Client: A lone phenylalanine sits among the charged and aliphatic side chains of this site. The target is a carboxymuconolactone decarboxylase-like domain-containing protein from Actinomycetes, possibly just one domain of it.

Its sequence is: MPHIDVGNDQPGIRSLFFYRPETAGPLSELAETLLRAPSSLERWERELIATHVSELNECRYCATTHAAFTSAQLPDGLDLTIIRADLGTAPISDKLKALLAIAAAVQQNGKEVTAELIDRARAVEATDLEIHDTVLIAAAFCMFNRYVDGLATTVPDDPDNYSTRAQALVRDGYLPVVELARAHQAARAL

The starting minibinder is: SPPIRTPEDLEAQLEAVAGDPAGAEILDIFRSFEAMREHTSEEDIELHARLTTIALRRLQARLAQ

The two are predicted to dock like this:
């Protein structure tokens, strides 16, 4: 049960975007930029970083949501269940494994990102921009996880809720929910 | 108010109130969403239409005062 009356039936962070559209815009633009703008990291790789941080923070809504987003964008031949079971042995690049270790450190405390972790990422050809974006994605998802869980938002149990939204995310990105939130605000104001 | 059965019906009624600042804003919201329509889930399309229609009906009632 949410800690506040959000005034809508939307799950998770969508309920908060409807509640406060003024923050929905900036938050959705940040996610769009980090997770979908052109990058040398694939969209599924960035979504996996978000998923991993969300799992470590025990945010079921965010972990389930971004696992579905990762799954919808995975290359043929990869299986997210296998990857998530043991990241150390997962059939993903050494670069992505090194970046996930950095993300896990950020999740604990930004000061846990040691020079050794950075050196290991560079040894497997991670660029400064890739390291930068990994750190920022990890920090942003700590914020999103705490936002969603801190207000005890509703977590759907139906897998179809997550898979349907994942298909929409792949096509349209993070921004359409902002227009829904604006429509909700306009209706309430009248 | 006339019934709204299609996006074209909704747009026409929004255009009729677009002289009011709130109507112009709702019309902008409708058009921004229509540009994304083909890449949006049916649940969100229905929800957006419902929310936009509610806003329109409330504005129409207010302007009729």
């Amino acid at each position: 049960m949410p800690h506040i009356d959000v005034g809508n039936d939307q799950p998770g962070i969508r309920s908060l975007f409807f509640y406060r559209p003024e923050t929905a815009g900036p938050l959705s633009e940040l996610a769009e930029t980090l997770l979908r703008a052109p990058s040398s990291l694939e969209r599924w790789e960035r979504e996996l970083i978000a998923t991993h941080v969300s799992e470590l923070n025990e945010c079921r809504y965010c972990a389930t949501t971004h696992a579905a987003f990762t799954s919808a964008q995975l290359p043929d031949g990869l299986d997210l269940t296998i990857i998530r079971a043991d990241l150390g042995t997962a059939p993903i690049s050494d670069k992505l494994k090194a970046l996930l270790a950095i993300a896990a450190a950020v999740q604990q405390n930004g000061k846990e990102v040691t020079a050794e972790l950075i050196d290991r990422a560079r040894a497997v050809e991670a660029t400064d921009l890739e390291i930068h974006d990994t750190v920022l994605i990890a920090a942003a998802f700590c914020m999103f996880n705490r936002y969603v869980d801190g207000l005890a938002t509703t977590v759907p149990d139906d897998p179809d809720n997550y898979s349907t939204r994942a298909q929409a995310l792949v096509r349209d990105g993070y921004l359409p929910v902002v227009e829904l939130a604006r429509a909700h605000q306009a209706a309430r104001a009248l | 108010s006339p019934p709204i059965r299609t996006p074209e019906d909704l747009e026409a009624q929004l255009e009729a109130v677009a002289g009011d600042p709130a109507g112009a804003e709702i019309l902008d919201i409708f058009r921004s969403f229509e540009a994304m329509r083909e890449h949006t889930s049916e649940e969100d399309i229905e929800l957006h239409a419902r929310l936009t229609t509610i806003a329109l009906r409330r504005l129409q009632a207010r302007l009729a005062q």

How do they meet?

Consultant: Every structure and binding effect here is a prediction, and none of these binders has been made or tested. The binder's second and third helices lie along the target helix carrying E179, L180, A183 and A187, with that phenylalanine, target F18, alongside. The loop joining the two binder helices approaches target D172.

Client: Each step mutates the best design so far. What does E38A do to the binder?

Consultant: It is predicted to be harmless, ranking about the same. The loop glutamate only grazes target R171, and alanine makes no lasting contact, so there seems little to lose. The starting design stays.

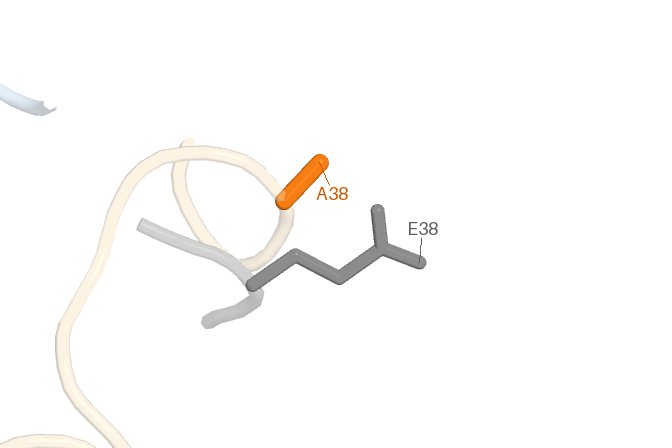
E38A is shown with the old side chain gray and the new one orange; target residues, blue in close-ups, are too distant to appear here. These views use one predicted model apiece and draw its polar contacts as dashes; some don't hold up in repeat predictions, and the text doesn't count them.

Client: What about D28E+L51K+A55G?

Consultant: That ranks lower and is dropped. Originally, binder D28 forms a salt bridge with target R182, L51 rests against target A183 and H184, and A55 meets target A186 and A187. The mutant cannot be placed reliably. Lysine may put charge into a nonpolar contact, and glycine may loosen the helix, but their effects are not separated.

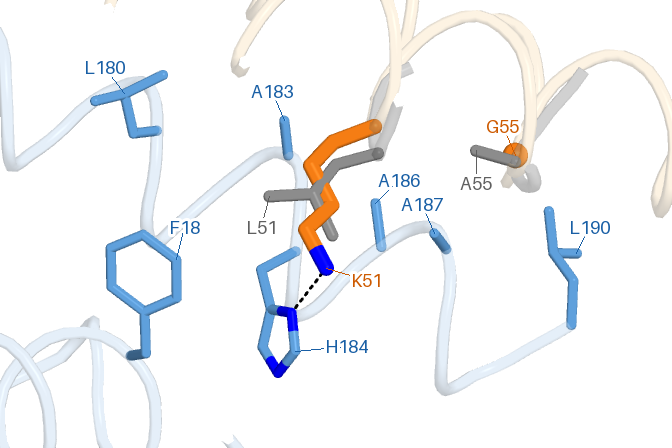
L51K and A55G are shown with target residues including A183, H184, A186 and A187.

Client: How does H39D+H48F+L51F fare?

Consultant: It is predicted to strengthen binding and becomes the best design so far. Binder F48 keeps histidine's contact with target L180 and adds A183. F51 keeps leucine's contacts with target A183 and H184 and also reaches F18 and L180, while binder L47 lets go of target F18. D39 touches target D172 as histidine does. The phenyl rings plausibly cover this hydrophobic patch more fully, though the credit belongs to the set.

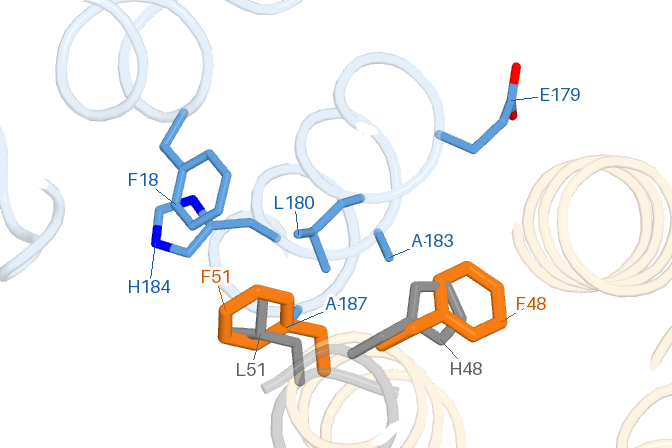
H48F and L51F appear with target F18, L180, A183 and H184.

Client: And S32D+F33Y+D39H on top of that?

Consultant: This is computed to be favorable and is carried forward. Binder position 39, histidine again, shifts from target D172 to R171, making a backbone hydrogen bond. Positions 32 and 33 still lie against target E179. However, D32 brings a like charge close to that glutamate, and binder D28 loses its salt bridge to target R182. The loop contact may offset those costs, but no mutation is isolated.

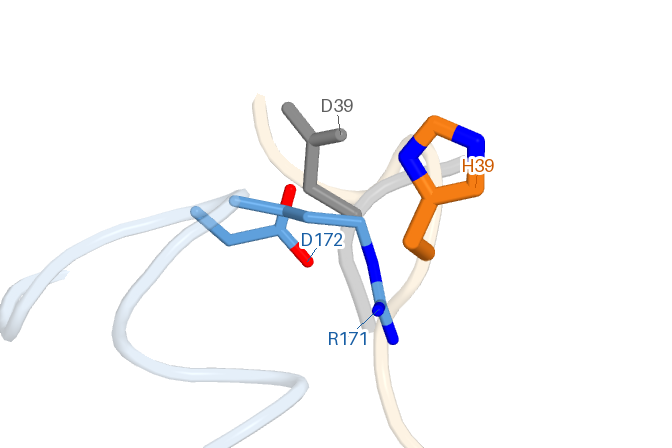
D39H is shown near target R171 and D172, with the old binder laid onto the new pose.

Client: What happens with A55Y+R58E+R62L?

Consultant: It is predicted to bind far worse. Binder A55 sits against target A187, R58 hydrogen-bonds to the backbone of that alanine and leans on target L190, and R62 just brushes the same leucine. No dependable arrangement emerges for the mutant. Tyrosine may be too bulky, and glutamate cannot replace arginine as a hydrogen-bond donor.

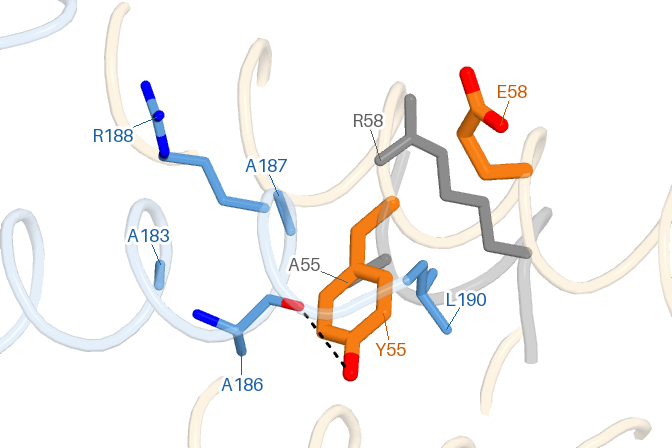
A55Y and R58E are drawn with target A183, A186, A187, R188 and L190.

Client: What about E38D alone?

Consultant: It ranks higher, giving a new best design so far. Aspartate keeps the charge on a shorter side chain, but neither residue holds a steady contact with the target, so the contacts do not explain the gain.

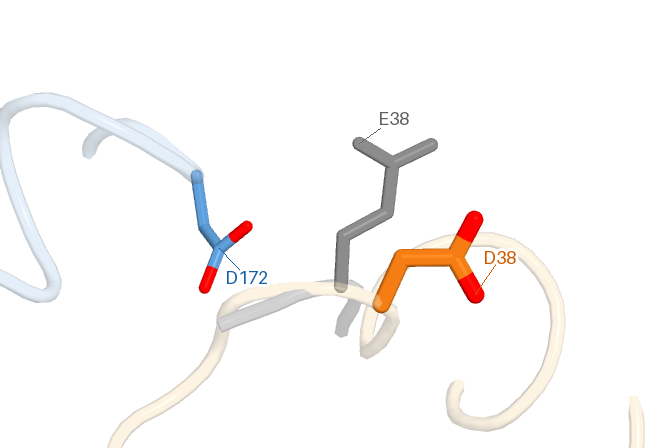
E38D is shown with target D172.

Client: And T40I, in the same loop?

Consultant: That is predicted to weaken binding greatly. Isoleucine retains threonine's backbone hydrogen bond to target D172 and adds contact with target P176, so no lost contact accounts for it. Perhaps the loop needs a small, uncharged polar side chain here.

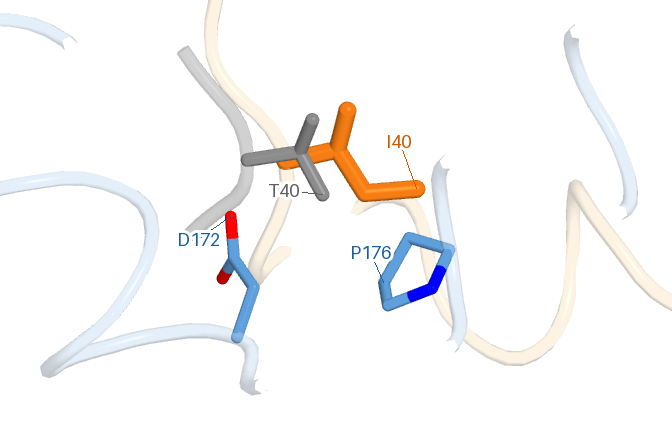
T40I appears beside target D172 and P176.

Client: How does D32S+H39R+T40M compare?

Consultant: It ranks far lower. In the best design so far, binder D32 has a salt bridge to target R182; serine loses it, although binder D28 regains its own. R39 trades histidine's hold on target R171 for contact with D172. M40 touches target P176 but lacks the backbone hydrogen bond to D172, and binder Y33 leaves target E179. Losing the loop's hydrogen bonds may contribute.

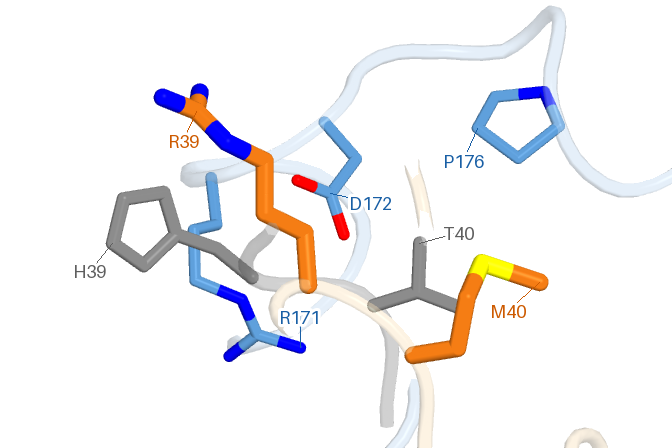
H39R and T40M are shown with target R171, D172 and P176.

Client: What does H39N+F51A do?

Consultant: The pair is computed to be strongly unfavorable. It replaces the histidine bonded to target R171 and the ring spanning target F18, L180, A183 and H184, and the mutant's placement is uncertain. Alanine probably leaves that patch uncovered, though the loop mutation may share the blame.

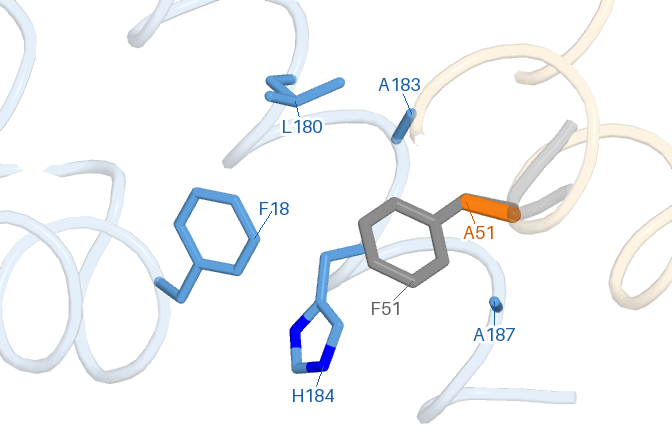
F51A is drawn with target F18, L180, A183 and H184.

Client: D32S+F48H restores two starting residues. How does that step go?

Consultant: Binding is predicted to be much weaker. Binder D32 pairs with target R182, and F48 lies across target E179, L180 and A183; with both reverted, there is no trustworthy pose. Serine has no charge and histidine is more polar than phenylalanine, so either loss could matter.

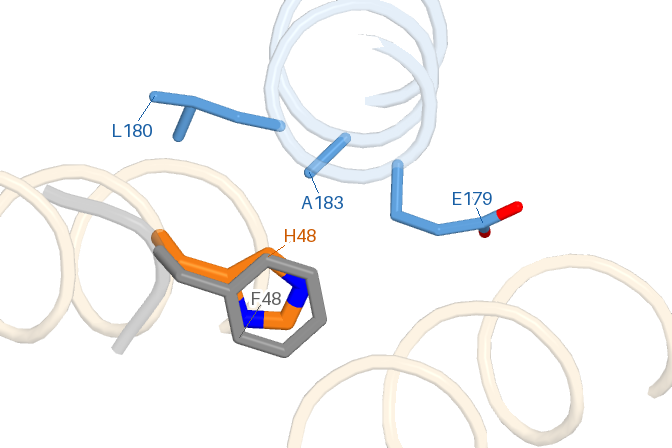
F48H appears with target E179, L180 and A183.

Client: What about F51Y+T52F+R58I?

Consultant: It is predicted to be very harmful. The new contacts cannot be read with confidence, but the old ones suggest reasons. Tyrosine brings a hydroxyl to the patch around target F18 and L180. F52 adds bulk where threonine only skims target A183, and I58 cannot make arginine's side-chain hydrogen bond to target A187.

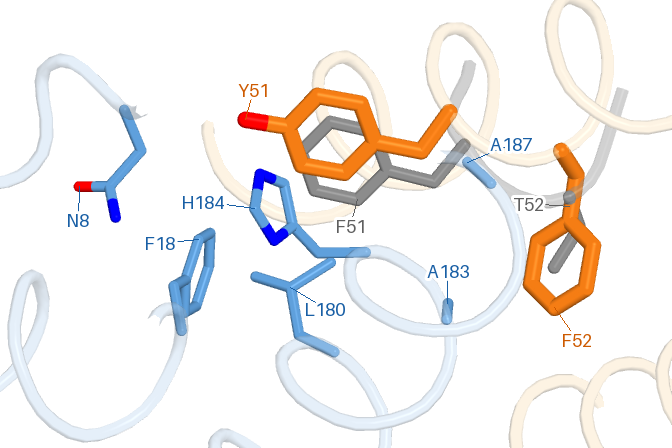
F51Y and T52F are shown with target residues including F18, L180, A183 and H184.

Client: And D32Y+M36D?

Consultant: This ranks much lower. It removes the charge facing target R182 and swaps a methionine lying on target L175, P176 and E179 for a short acid. The mutant has no well-defined position on the target. Aspartate would plausibly suit neither those nonpolar side chains nor the glutamate.

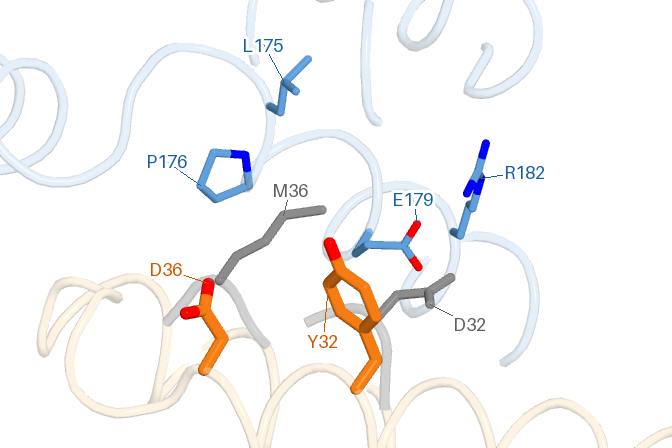
D32Y and M36D are drawn with target L175, P176, E179 and R182.

Client: What comes of A22V+T40D+D44F?

Consultant: The combination is computed to be highly unfavorable. Beforehand, binder A22 scarcely reaches target L190, T40 bonds to target D172, and D44 forms salt bridges with target R14 and R165 while touching L180. Afterward the docking is unreliable. Phenylalanine cannot make those bridges, and D40 might repel target D172.

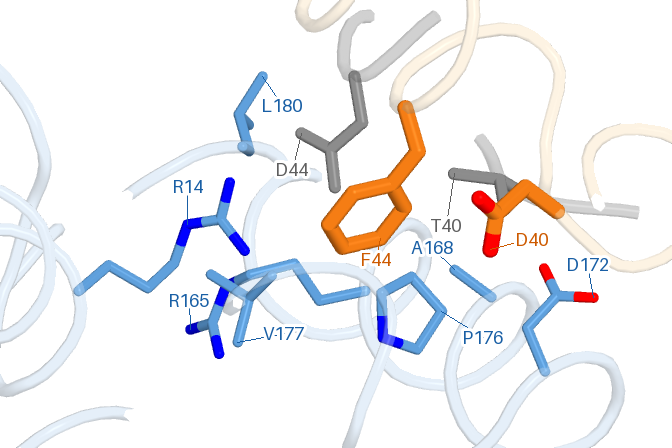
T40D and D44F appear with target residues including R14, R165, D172 and L180.

Client: How about I54M?

Consultant: It is predicted to bind much worse. Both side chains rest on target A187, so the contacts leave this unexplained. Methionine's greater flexibility is one possible cost.

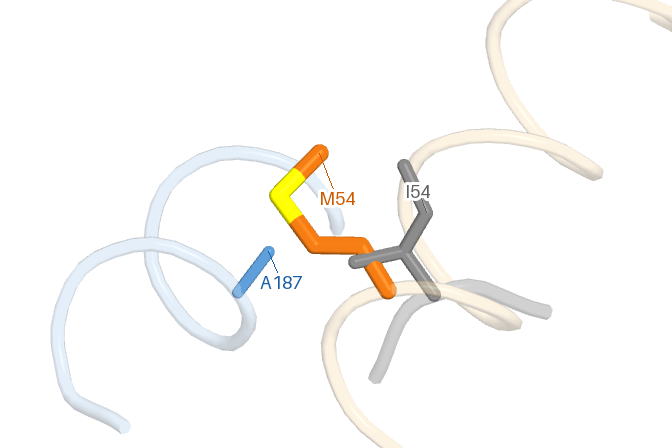
I54M is shown beside target A187.

Client: What does D38P+E42D give?

Consultant: It is predicted to be helpful and becomes the best design so far. Proline lightly touches target D172 and P176, where aspartate has no steady partner; binder position 42 has none before or after. Binder T40 gains contact with target R171 and loses its backbone hydrogen bond to D172, while binder L47 leaves target L180. Proline may restrict the loop to a useful shape, but E42D could also contribute.

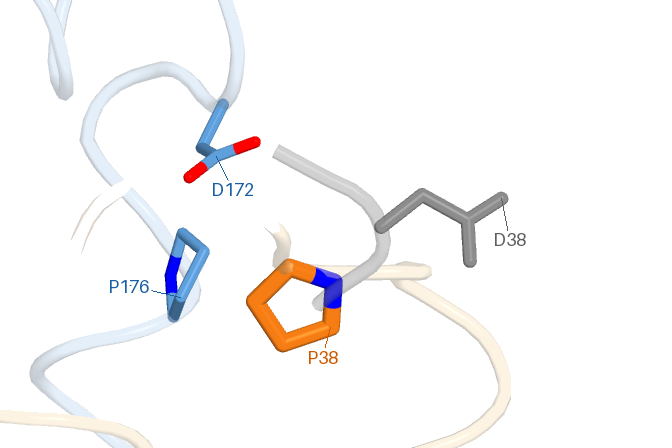
D38P is drawn with target D172 and P176.

Client: And A55M?

Consultant: The predicted binding weakens sharply. Alanine sits against target A187, whereas the methionine variant finds no convincing placement. The helices probably approach too closely for a large side chain, which also fits the step containing A55Y.

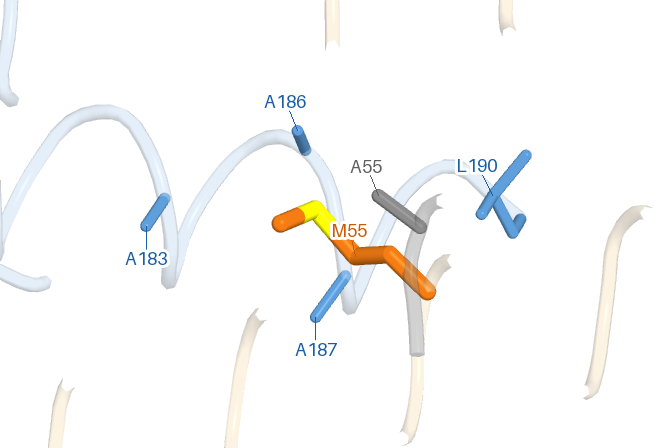
A55M appears with target A183, A186, A187 and L190.

Client: What about P38Y?

Consultant: That design ranks far lower. Proline's glancing contacts give way to a backbone hydrogen bond with target D172, but binder Y33 loses contact with target P176. Together with the other mutations at position 38, this suggests that loop shape matters more here than direct contact.

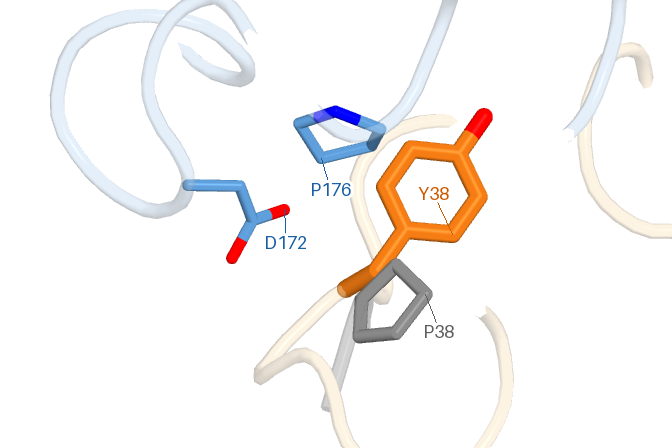
P38Y is shown with target D172 and P176.

Client: How does D32P+F51V+R58Q fare?

Consultant: It is predicted to be severely harmful. The replaced residues engage target R182, the F18 patch and the A187 backbone, respectively, and the mutant's pose is unresolved. Proline may disrupt the second helix, valine covers less surface than phenylalanine, and glutamine has less reach than arginine.

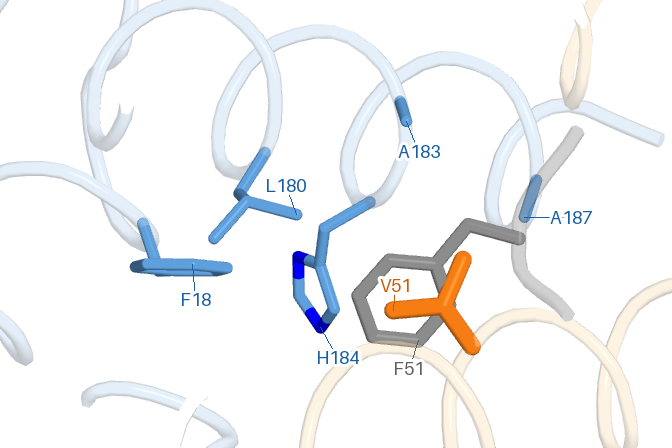
F51V is drawn with target F18, L180, A183 and H184.

Client: Which design is best overall?

Consultant: The one from the D38P+E42D step: SPPIRTPEDLEAQLEAVAGDPAGAEILDIFRDYEAMRPHTSDEDIELFARFTTIALRRLQARLAQ

Relative to the start, it carries S32D+F33Y+E38P+E42D+H48F+L51F. It is predicted to bind far better, with a confidently modelled interface.

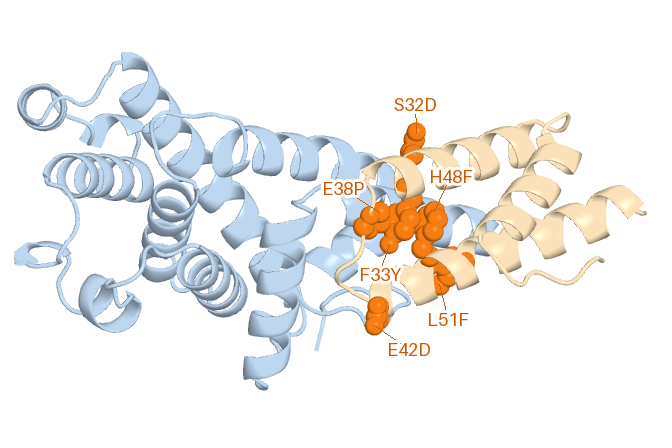
The whole final complex is shown with the target pale blue, the binder pale orange and side chains that differ from the start as orange spheres.

Client: So what does this target want from a binder?

Consultant: The predictions favor a hydrophobic center, with binder F48 and F51 over target L180 and A183, and F51 also reaching target F18 and H184. Binder I29, Y33 and M36 line the neighboring stretch, from target L175 to A183. Around target A187 and L190, they favor keeping the binder's branched I54, small A55 and hydrogen-bonding R58, with L59 alongside.

At the edges, the favored design sets acids against arginines: binder D32 with target R182, despite nearby E179, and binder D44 with target R14. Its loop carries P38, with H39 and T40 touching target R171 and hydrogen-bonding to D172.

The clearest things to avoid, each isolated by a single mutation, are methionine at binder position 54 or 55, isoleucine at 40 and tyrosine at 38. With less certainty, since the mutations come in groups, the predictions also disfavor smaller or more polar residues at 48 and 51, an acid at 36, and giving up D32, D44 or R58.